I'll take this one edit at a time, starting with how the design sat on its target. The target is an HTH merR-type domain-containing protein from Apilactobacillus, and the chain shown may be only one domain of it. MerR-type proteins are typically DNA-binding transcription regulators.

Target sequence: MSGLKKLFPEKIDLNRLIFKIGEVSKMMDVSTRQLRYWEQKGYITSIRDDKSRSRVFNMENLNKVTLIKHYLDKGFTLTAANETASENIAKMRYLRRFMMNAFEDVETIDGQPVVNLGYFNKEKTSILYASVDENNEIKYCVVDIKKEG
Starting binder, 93 residues: DDDDDEEEEEKVQKLIKSLLKKLSSSSISDEELDTIYKKFWIIFFILFFKDFSEEVYKNFFKLLYFLIRAFRKKASEANGKKVRPLLFLMLLL

Predicted complex (target, then binder):
């Protein structure tokens, strides 16, 4: 596997990034009163910065604020926006977990780019490849890995 | 070298801050927003291959959040335009 896969999970700890409620309010176009209400409802959670004693939010909560705002702008009630945002976060978490474990690299087979999605079988004797053709149609193939390099 | 890394970090930080300034003000044209979007992905690529301070990463994610905000506003104004860039940005969340 190239360094591409290894660089993503080791680069930064996103949870160490914190934002004050005023920053979140500006970035998300959500009033500080609304943010405090969402916290009261349990939809987001602040932490107390020991040094400044300020109310701050980590990236996980910013992502949820972004998604709640997105669905509110689409006409959802706040309760529905929160439920949908929570479902989306769970799906994105699973997709990210899948890609981090499956994706190996973009390689070339017979002059064409293909995506290496890792071992196809439990025995680790074949690799699953995916590609996109000129008509934007997805093709899959399975290749035995006992071939020379 | 350390000197090259510090100079490169200063350049990246200056670029991020200038883009943040453009996004934090009033309305922005579609052309200007598209230009910022392209520069955002260039910065993403740079951050992918090099290590920077936590402040650079914080400002980069501020840029992401402001960019999502800007595309969200454009998507609601125009018949579904800018939805695809918005979706790509939200995948980074």
């Amino acid at each position: 596997m190239s360094g591409l896969k290894k660089l993503f999970p080791e680069k930064i700890d996103l949870n160490r990034l914190i934002f004050k409620i005023g920053e979140v309010s500006k970035m998300m176009d959500v009033s500080t009163r609304q943010l405090r209400y969402w916290e009261q409802k349990g939809y987001i959670t602040s932490i107390r910065d020991d040094k400044s004693r300020s109310r701050v939010f980590n990236m996980e909560n910013l992502n949820k604020v972004t998604l709640i705002k997105h669905y509110l702008d689409k006409g959802f009630t706040l309760t529905a926006a929160n439920e949908t945002a929570s479902e989306n976060i769970a799906k994105m978490r699973y997709l990210r977990r899948f890609m981090m474990n499956a994706f190996e690299d973009v390689e070339t087979i017979d002059g064409q780019p293909v995506v290496n999605l890792g071992y196809f079988n439990k025995e680790k004797t074949s690799i699953l490849y995916a590609s996109v053709d000129e008509n934007n149609e997805i093709k899959y193939c399975v290749v035995d890995i006992k071939k020379e390099g | 070298d350390d000197d090259d890394d510090e100079e490169e970090e200063e350049k990246v930080q200056k670029l991020i801050k200038s883009l943040l300034k453009k996004l934090s003000s009033s309305s922005i044209s579609d052309e200007e927003l598209d230009t910022i979007y392209k520069k955002f992905w260039i910065i993403f690529f740079i951050l992918f291959f090099k290590d920077f301070s936590e402040e650079v990463y914080k400002n980069f994610f501020k840029l992401l959040y402001f960019l999502i905000r800007a595309f969200r506003k454009k998507a609601s104004e125009a018949n579904g335009k800018k939805v695809r860039p918005l979706l790509f940005l939200m995948l980074l969340l």

All of the structures and binding effects here are computed, not measured, and any of them could turn out to be wrong.

The binder is a helical minibinder, and its third helix made most of the contacts. There, the binder's Phe61, Tyr65 and Phe66 lay against target residues including Leu14, Met27, Met28, Met59 and Leu62. Around them, binder Lys58 and Lys62 paired with the target's Glu23, and binder Arg72 with its Asp73. Helix 2 added Phe44 and Phe48 near target Phe8, and the fourth helix and the loop after it reached target Asn63, Thr66, Leu67 and His70.

The first variant combined phenylalanine 49 to serine, lysine 58 to histidine and tyrosine 65 to phenylalanine. Phe49 only grazed the target's Leu7 and Lys11. Lys58 hydrogen-bonded to the backbone of target Ile18, lay on Phe19 and paired with Glu23, while Tyr65 sat on Met27, Met28 and Leu62 and hydrogen-bonded to Asn63. Predicted binding was about level, so the starting design stayed the running best. His58 lost the Glu23 salt bridge but kept its other two contacts, and Phe65 swapped the hydrogen bond for contact with Met59. Tyr65's aromatic ring probably mattered more than its hydroxyl.

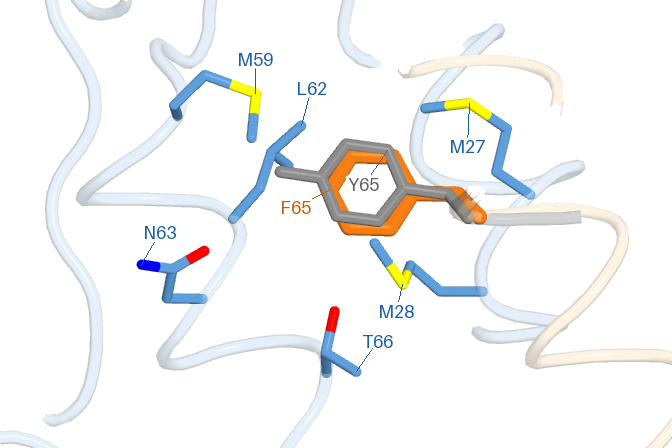
Close-up of tyrosine 65 to phenylalanine, old side chain gray, new one orange and target residues blue, including Met27, Met28, Met59 and Leu62. In every panel, a dashed line is a polar contact in that particular model; a bond that most other predictions lack is treated as absent in the text.

Next came phenylalanine 44 to glutamate, lysine 58 to isoleucine and tyrosine 65 to tryptophan, again on the starting design. Phe44 had rested on target Phe8; the other two had the contacts just described. This variant was predicted to weaken binding, and it was dropped. Glu44 found no steady partner, Ile58 touched only Leu17, and Trp65 spread over Phe19, Met27, Met28, Met59 and Leu62. The wide contact of Trp65 did not rescue the set, perhaps because two polar or greasy partnerships elsewhere were gone.

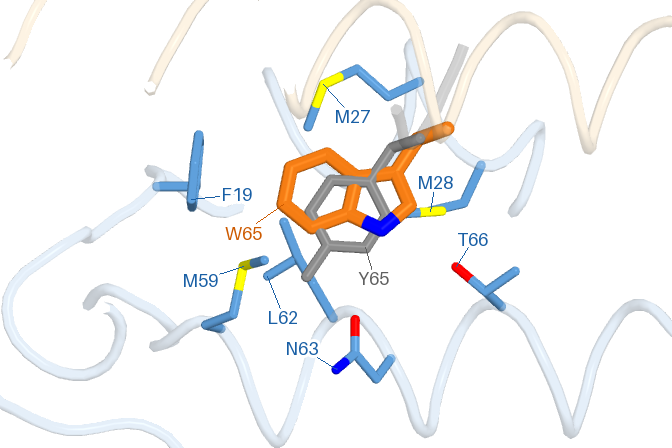
Close-up of tyrosine 65 to tryptophan, with target residues including Phe19, Met27, Met28, Met59 and Leu62.

A single edit followed: arginine 69 to threonine. Arg69, on helix 3, hydrogen-bonded to the backbone of target Lys26 and lay against Asp29. Predicted binding came out stronger, and the threonine was carried forward in a new running best. Thr69 hydrogen-bonded to the backbone of target Met27 instead, and the binder's Lys73 moved onto Asp29. A likely reason is that a small polar side chain suited this spot better than a long charged one.

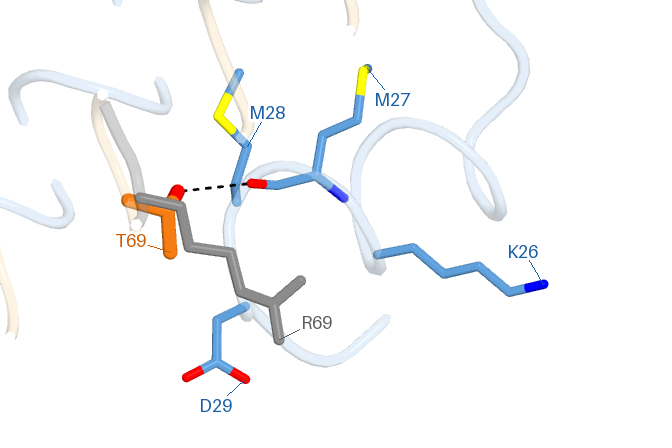
Close-up of arginine 69 to threonine, with target residues Lys26, Met27, Met28 and Asp29.

On that design, a variant brought together aspartate 51 to histidine, glutamate 54 to aspartate and arginine 72 to histidine. Asp51 paired with target Lys11, Glu54 touched Ile12 and Leu17, and Arg72 paired with Asp73 while lying on Lys69 and His70. The set was predicted to bind more weakly, leaving the running best in place. Asp54 gained a salt bridge to target Arg16, but His51 and His72 kept only packing, on Lys11 and Asp73. The loss of two opposite-charge pairs probably contributed.

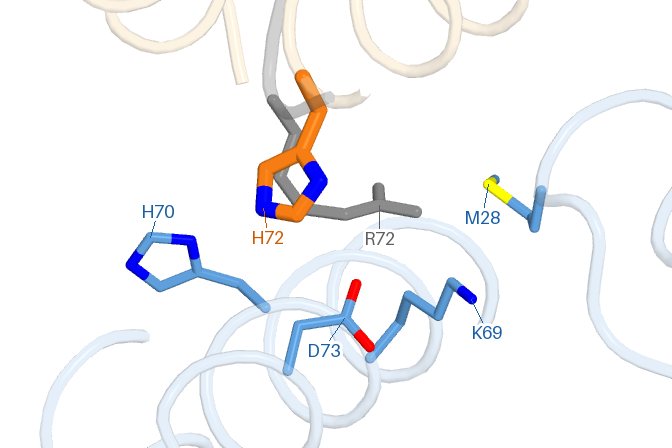
Close-up of arginine 72 to histidine, with target residues Met28, Lys69, His70 and Asp73.

The following variant held phenylalanine 44 to leucine, phenylalanine 66 to tyrosine and arginine 72 to tyrosine. By now Phe44 merely brushed target Leu4, whereas Phe66 sat on Lys26 and Met27, and Arg72 still held Asp73. Predicted binding was far weaker, and nothing was kept. The model could not place this binder reliably, so there are no new contacts to read. Tyr72 has no positive charge for Asp73, which may be part of it, but the three edits can't be separated.

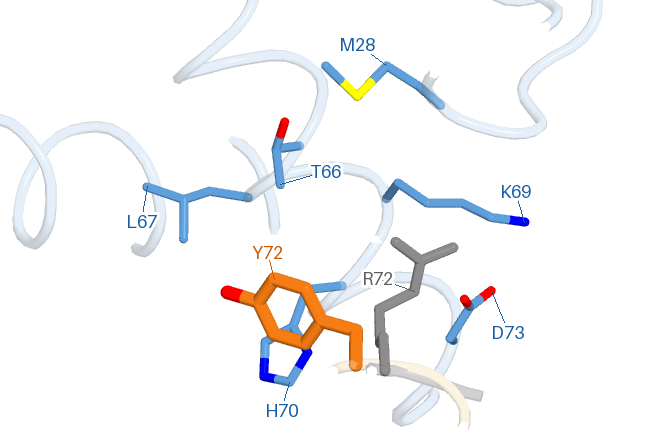
Close-up of arginine 72 to tyrosine, with target residues including Lys69, His70 and Asp73.

Lysine 62 to tyrosine was tried alone. Lys62 lay on target Phe19 and Met27 and formed a salt bridge with Glu23. This edit was predicted to weaken binding severely, so lysine stayed. Again no trustworthy placement emerged. Tyrosine can offer an aromatic ring to Phe19 and Met27 but no positive charge to Glu23, and that is the likeliest problem.

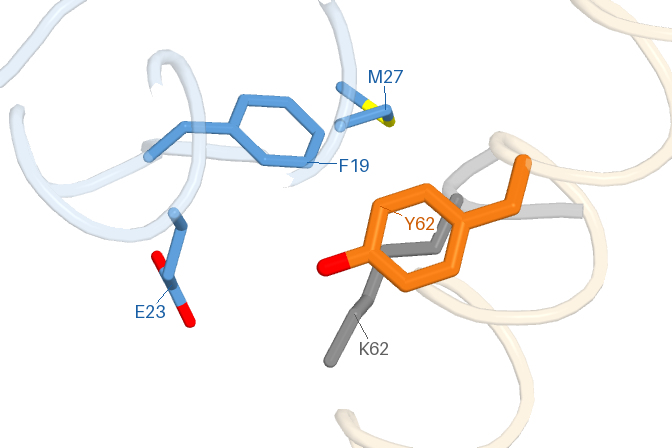
Close-up of lysine 62 to tyrosine, with target residues Phe19, Glu23 and Met27.

Lysine 58 to proline was also a lone edit, at the residue bonded to the target's Ile18 backbone and Glu23. It was predicted to weaken binding, and the running best did not change. Pro58 touched only target Leu17. It has neither the charge nor the polar side chain that lysine used here, which probably explains the loss.

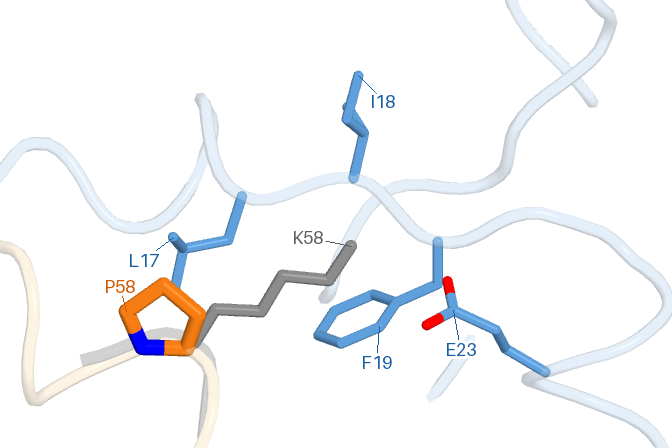
Close-up of lysine 58 to proline, with target residues Leu17, Ile18, Phe19 and Glu23.

Then came leucine 47 to methionine, tyrosine 65 to arginine and leucine 92 to isoleucine. Leu47 lay on target Phe8, Tyr65 on the Met27, Met28 and Leu62 patch, and Leu92 on Leu4. Predicted binding dropped a long way, and the variant was set aside without a dependable pose. The arginine is the plausible suspect, since it puts charge against a greasy patch, though the test doesn't isolate it.

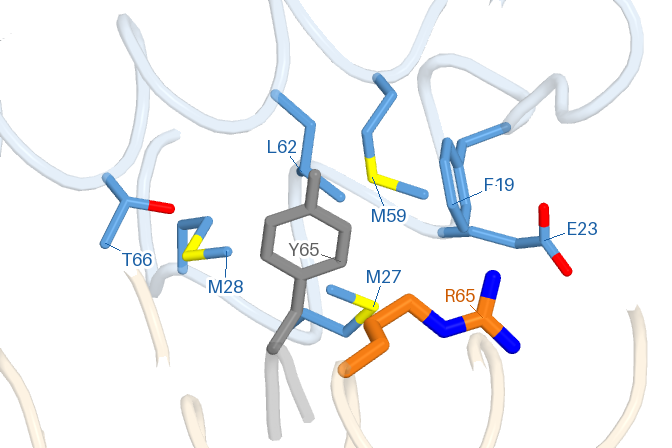
Close-up of tyrosine 65 to arginine, with target residues including Met27, Met28, Met59 and Leu62.

A similar set changed tyrosine 57 to leucine, tyrosine 65 to lysine and leucine 92 to methionine. Tyr57 packed against target Phe8 and Ile12; the other two were placed as before. Much weaker binding was predicted, and the running best stood. The model was unsure of the pose here too. Lys65 poses the same likely conflict of charge with a nonpolar surface.

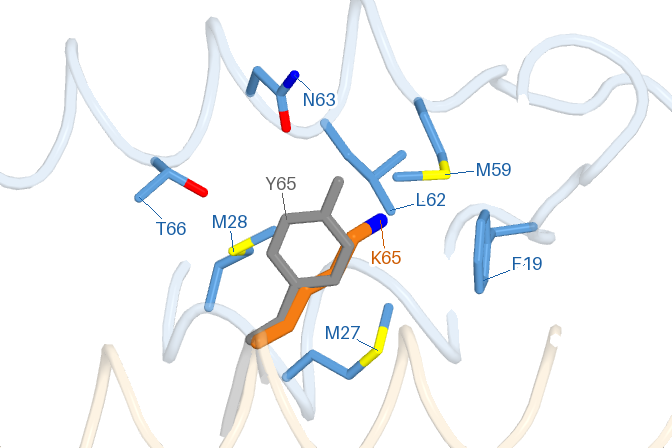
Close-up of tyrosine 65 to lysine, laid onto the earlier design's pose, with target residues including Met27, Met28, Met59 and Leu62.

Another variant joined phenylalanine 61 to arginine, tyrosine 65 to histidine and arginine 72 to aspartate. Phe61 filled in against target Leu14 and Met59, Tyr65 held its usual patch, and Arg72 paired with Asp73. It was predicted to bind far more weakly and was discarded. The whole pose shifted: Arg61 kept only Met59, His65 lost Met27, and Asp72 bonded to His70 but sat near the like-charged Asp73. That repulsion, plus charge placed in a greasy spot at 61, is a reasonable explanation.

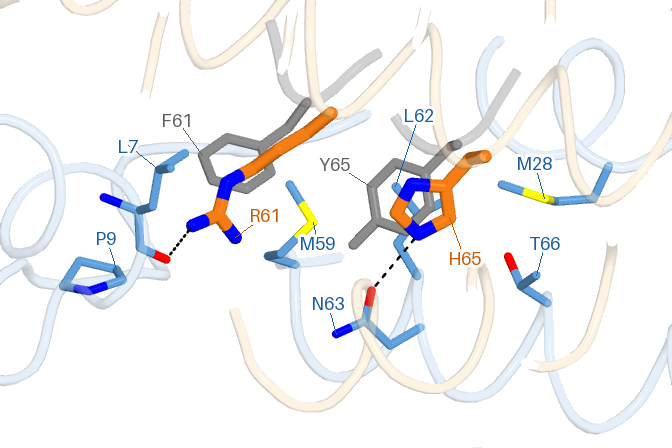
Close-up of tyrosine 65 to histidine and phenylalanine 61 to arginine, with target residues including Met28, Met59, Leu62 and Asn63.

Phenylalanine 44 to leucine returned, now with tyrosine 65 to valine and leucine 86 to methionine. Phe44 and Leu86 were marginal, brushing target Leu4 and His70, while Tyr65 was central. Predicted binding was weaker, so these edits were not kept. Leu44 reached Phe8 and Met86 reached Thr66 and His70, yet Val65, still on Met27, Met28 and Leu62, lost the Asn63 hydrogen bond. Valine's smaller, non-aromatic side chain may have filled the patch less well.

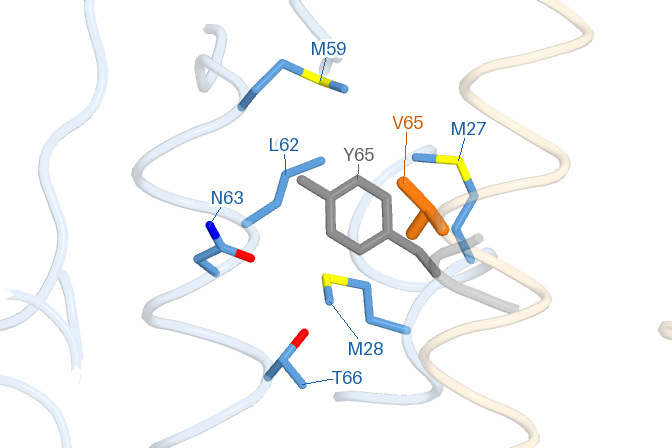
Close-up of tyrosine 65 to valine, with target residues including Met27, Met28, Leu62 and Asn63.

The next variant made glutamate 6 to lysine, lysine 22 to isoleucine and leucine 93 to glutamine. Glu6 and Lys22, both on helix 1, had no steady target contact. Leu93 packed on target Asn63 and Thr66, and its backbone bonded to Asn63 and Arg96. Together the edits were predicted to strengthen binding, and all three were carried into a new running best. Gln93 moved onto Leu14 and kept the backbone bond to Arg96, while residues 6 and 22 still touched nothing. The contacts don't show which edit helped.

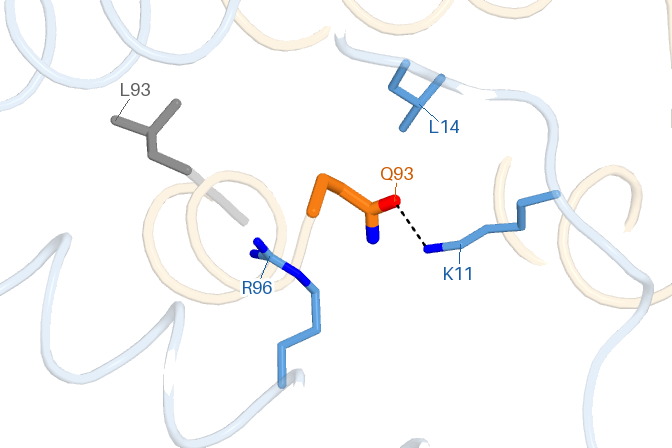
Close-up of leucine 93 to glutamine, the old binder laid onto the new pose, with target residues Lys11, Leu14 and Arg96.

Building on that, lysine 50 to glutamine, valine 83 to phenylalanine and leucine 92 to phenylalanine were combined. Lys50 grazed target Pro9, Val83 touched nothing, and Leu92 now lay on Met92. Stronger binding was predicted again, and this trio became part of the running best. Phe92 covered target Met92, Leu95 and Arg96, and Phe83 landed on His70; Gln50 made no steady contact. The larger aromatic surface probably helped, though the share of each edit is unknown.

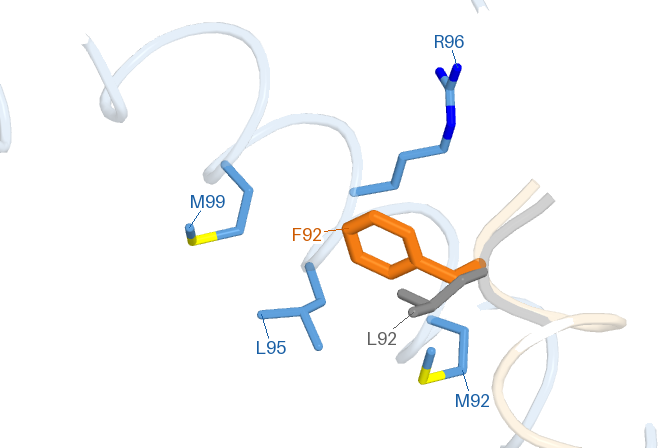
Close-up of leucine 92 to phenylalanine, with target residues Met92, Leu95, Arg96 and Met99.

Helix 2 came up again with phenylalanine 44 to tyrosine and leucine 47 to isoleucine, joined by lysine 58 to leucine. The first two positions barely met target Phe8 and Lys11, but Lys58 had its full set: Leu17, Phe19, the Ile18 backbone and Glu23. The variant was predicted to be far weaker and went no further. No reliable pose came back. Leu58 can't replace lysine's charge or hydrogen bond, a probable factor.

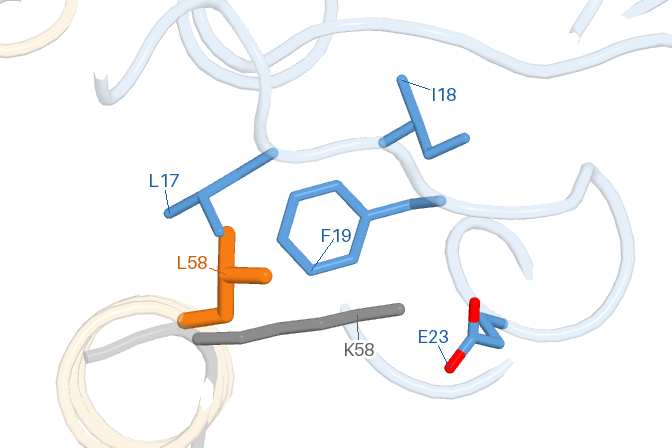
Close-up of lysine 58 to leucine, laid onto the earlier design's pose, with target residues Leu17, Ile18, Phe19 and Glu23.

Methionine 90 to alanine was tested alone. Met90 packed on target Asn63, Thr66 and Leu67, with a backbone hydrogen bond to Asn63. Predicted binding hardly moved, and methionine was retained. Ala90 kept the backbone bond, which doesn't depend on the side chain, and lost the packing. That packing seems to have been worth little.

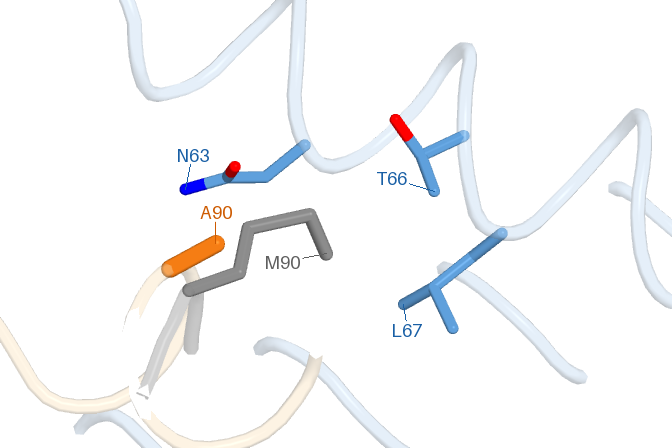
Close-up of methionine 90 to alanine, with target residues Asn63, Thr66 and Leu67.

Phenylalanine 66 to serine was another lone edit, removing the ring that lay on target Lys26 and Met27. The prediction was essentially unchanged, and phenylalanine remained. Ser66 only skimmed Met27. The contacts alone don't explain why so much lost packing cost so little.

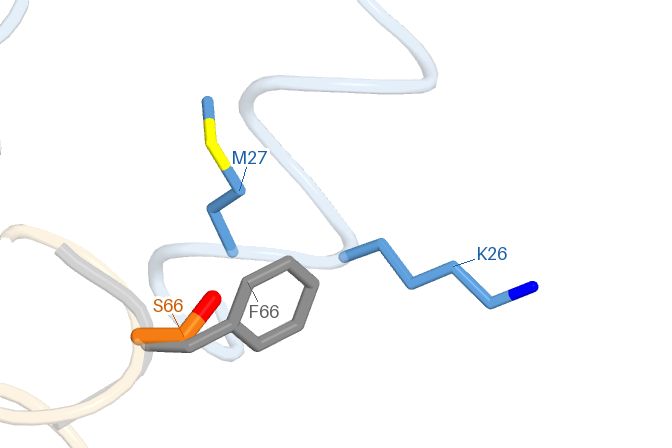
Close-up of phenylalanine 66 to serine, with target residues Lys26 and Met27.

The overall best was therefore the design with Thr69, Lys6, Ile22, Gln93, Gln50, Phe83 and Phe92, predicted to bind far more strongly than the start.

Final binder: DDDDDKEEEEKVQKLIKSLLKILSSSSISDEELDTIYKKFWIIFFILFFQDFSEEVYKNFFKLLYFLITAFRKKASEANGKKFRPLLFLMLFQ

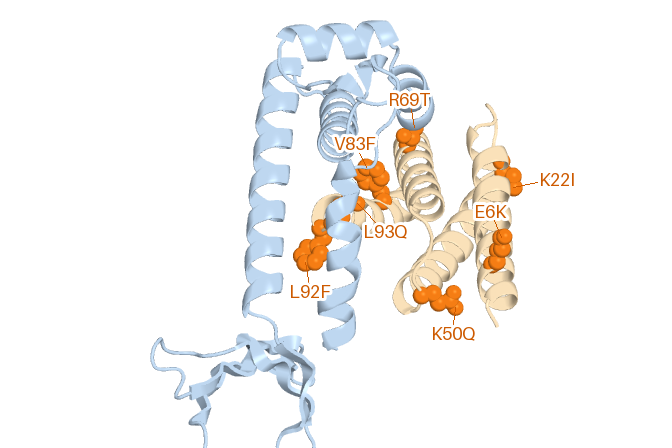
The whole final complex, target pale blue and binder pale orange, with the side chains that differ from the start as orange spheres.

What does this target want from a binder? The predictions favor a third helix that matches its mix of greasy and charged surface. Position 62 has the clearest case for lysine, beside target Glu23, Phe19 and Met27. Position 58 wants a polar side chain that can bond to the Ile18 backbone: proline alone hurt, isoleucine and leucine sat in losing sets, and histidine sat in a neutral one. At 65, keep an aromatic such as tyrosine or phenylalanine over Met27, Met28 and Leu62. Arginine, lysine, histidine, valine and tryptophan all appeared in weaker variants, though always with other edits. Arginine at 72 suits Asp73, and its replacements fared badly, also in company. At 69, small and polar threonine beat arginine on its own.

On the fourth helix, phenylalanine at 92 looks promising against Met92, Leu95 and Arg96, with phenylalanine at 83 a possible helper near His70. Positions 66 and 90 appear more forgiving, at least to serine and alanine. Above all, avoid putting charge against the methionine and leucine patch, or giving up the lysines that face Glu23.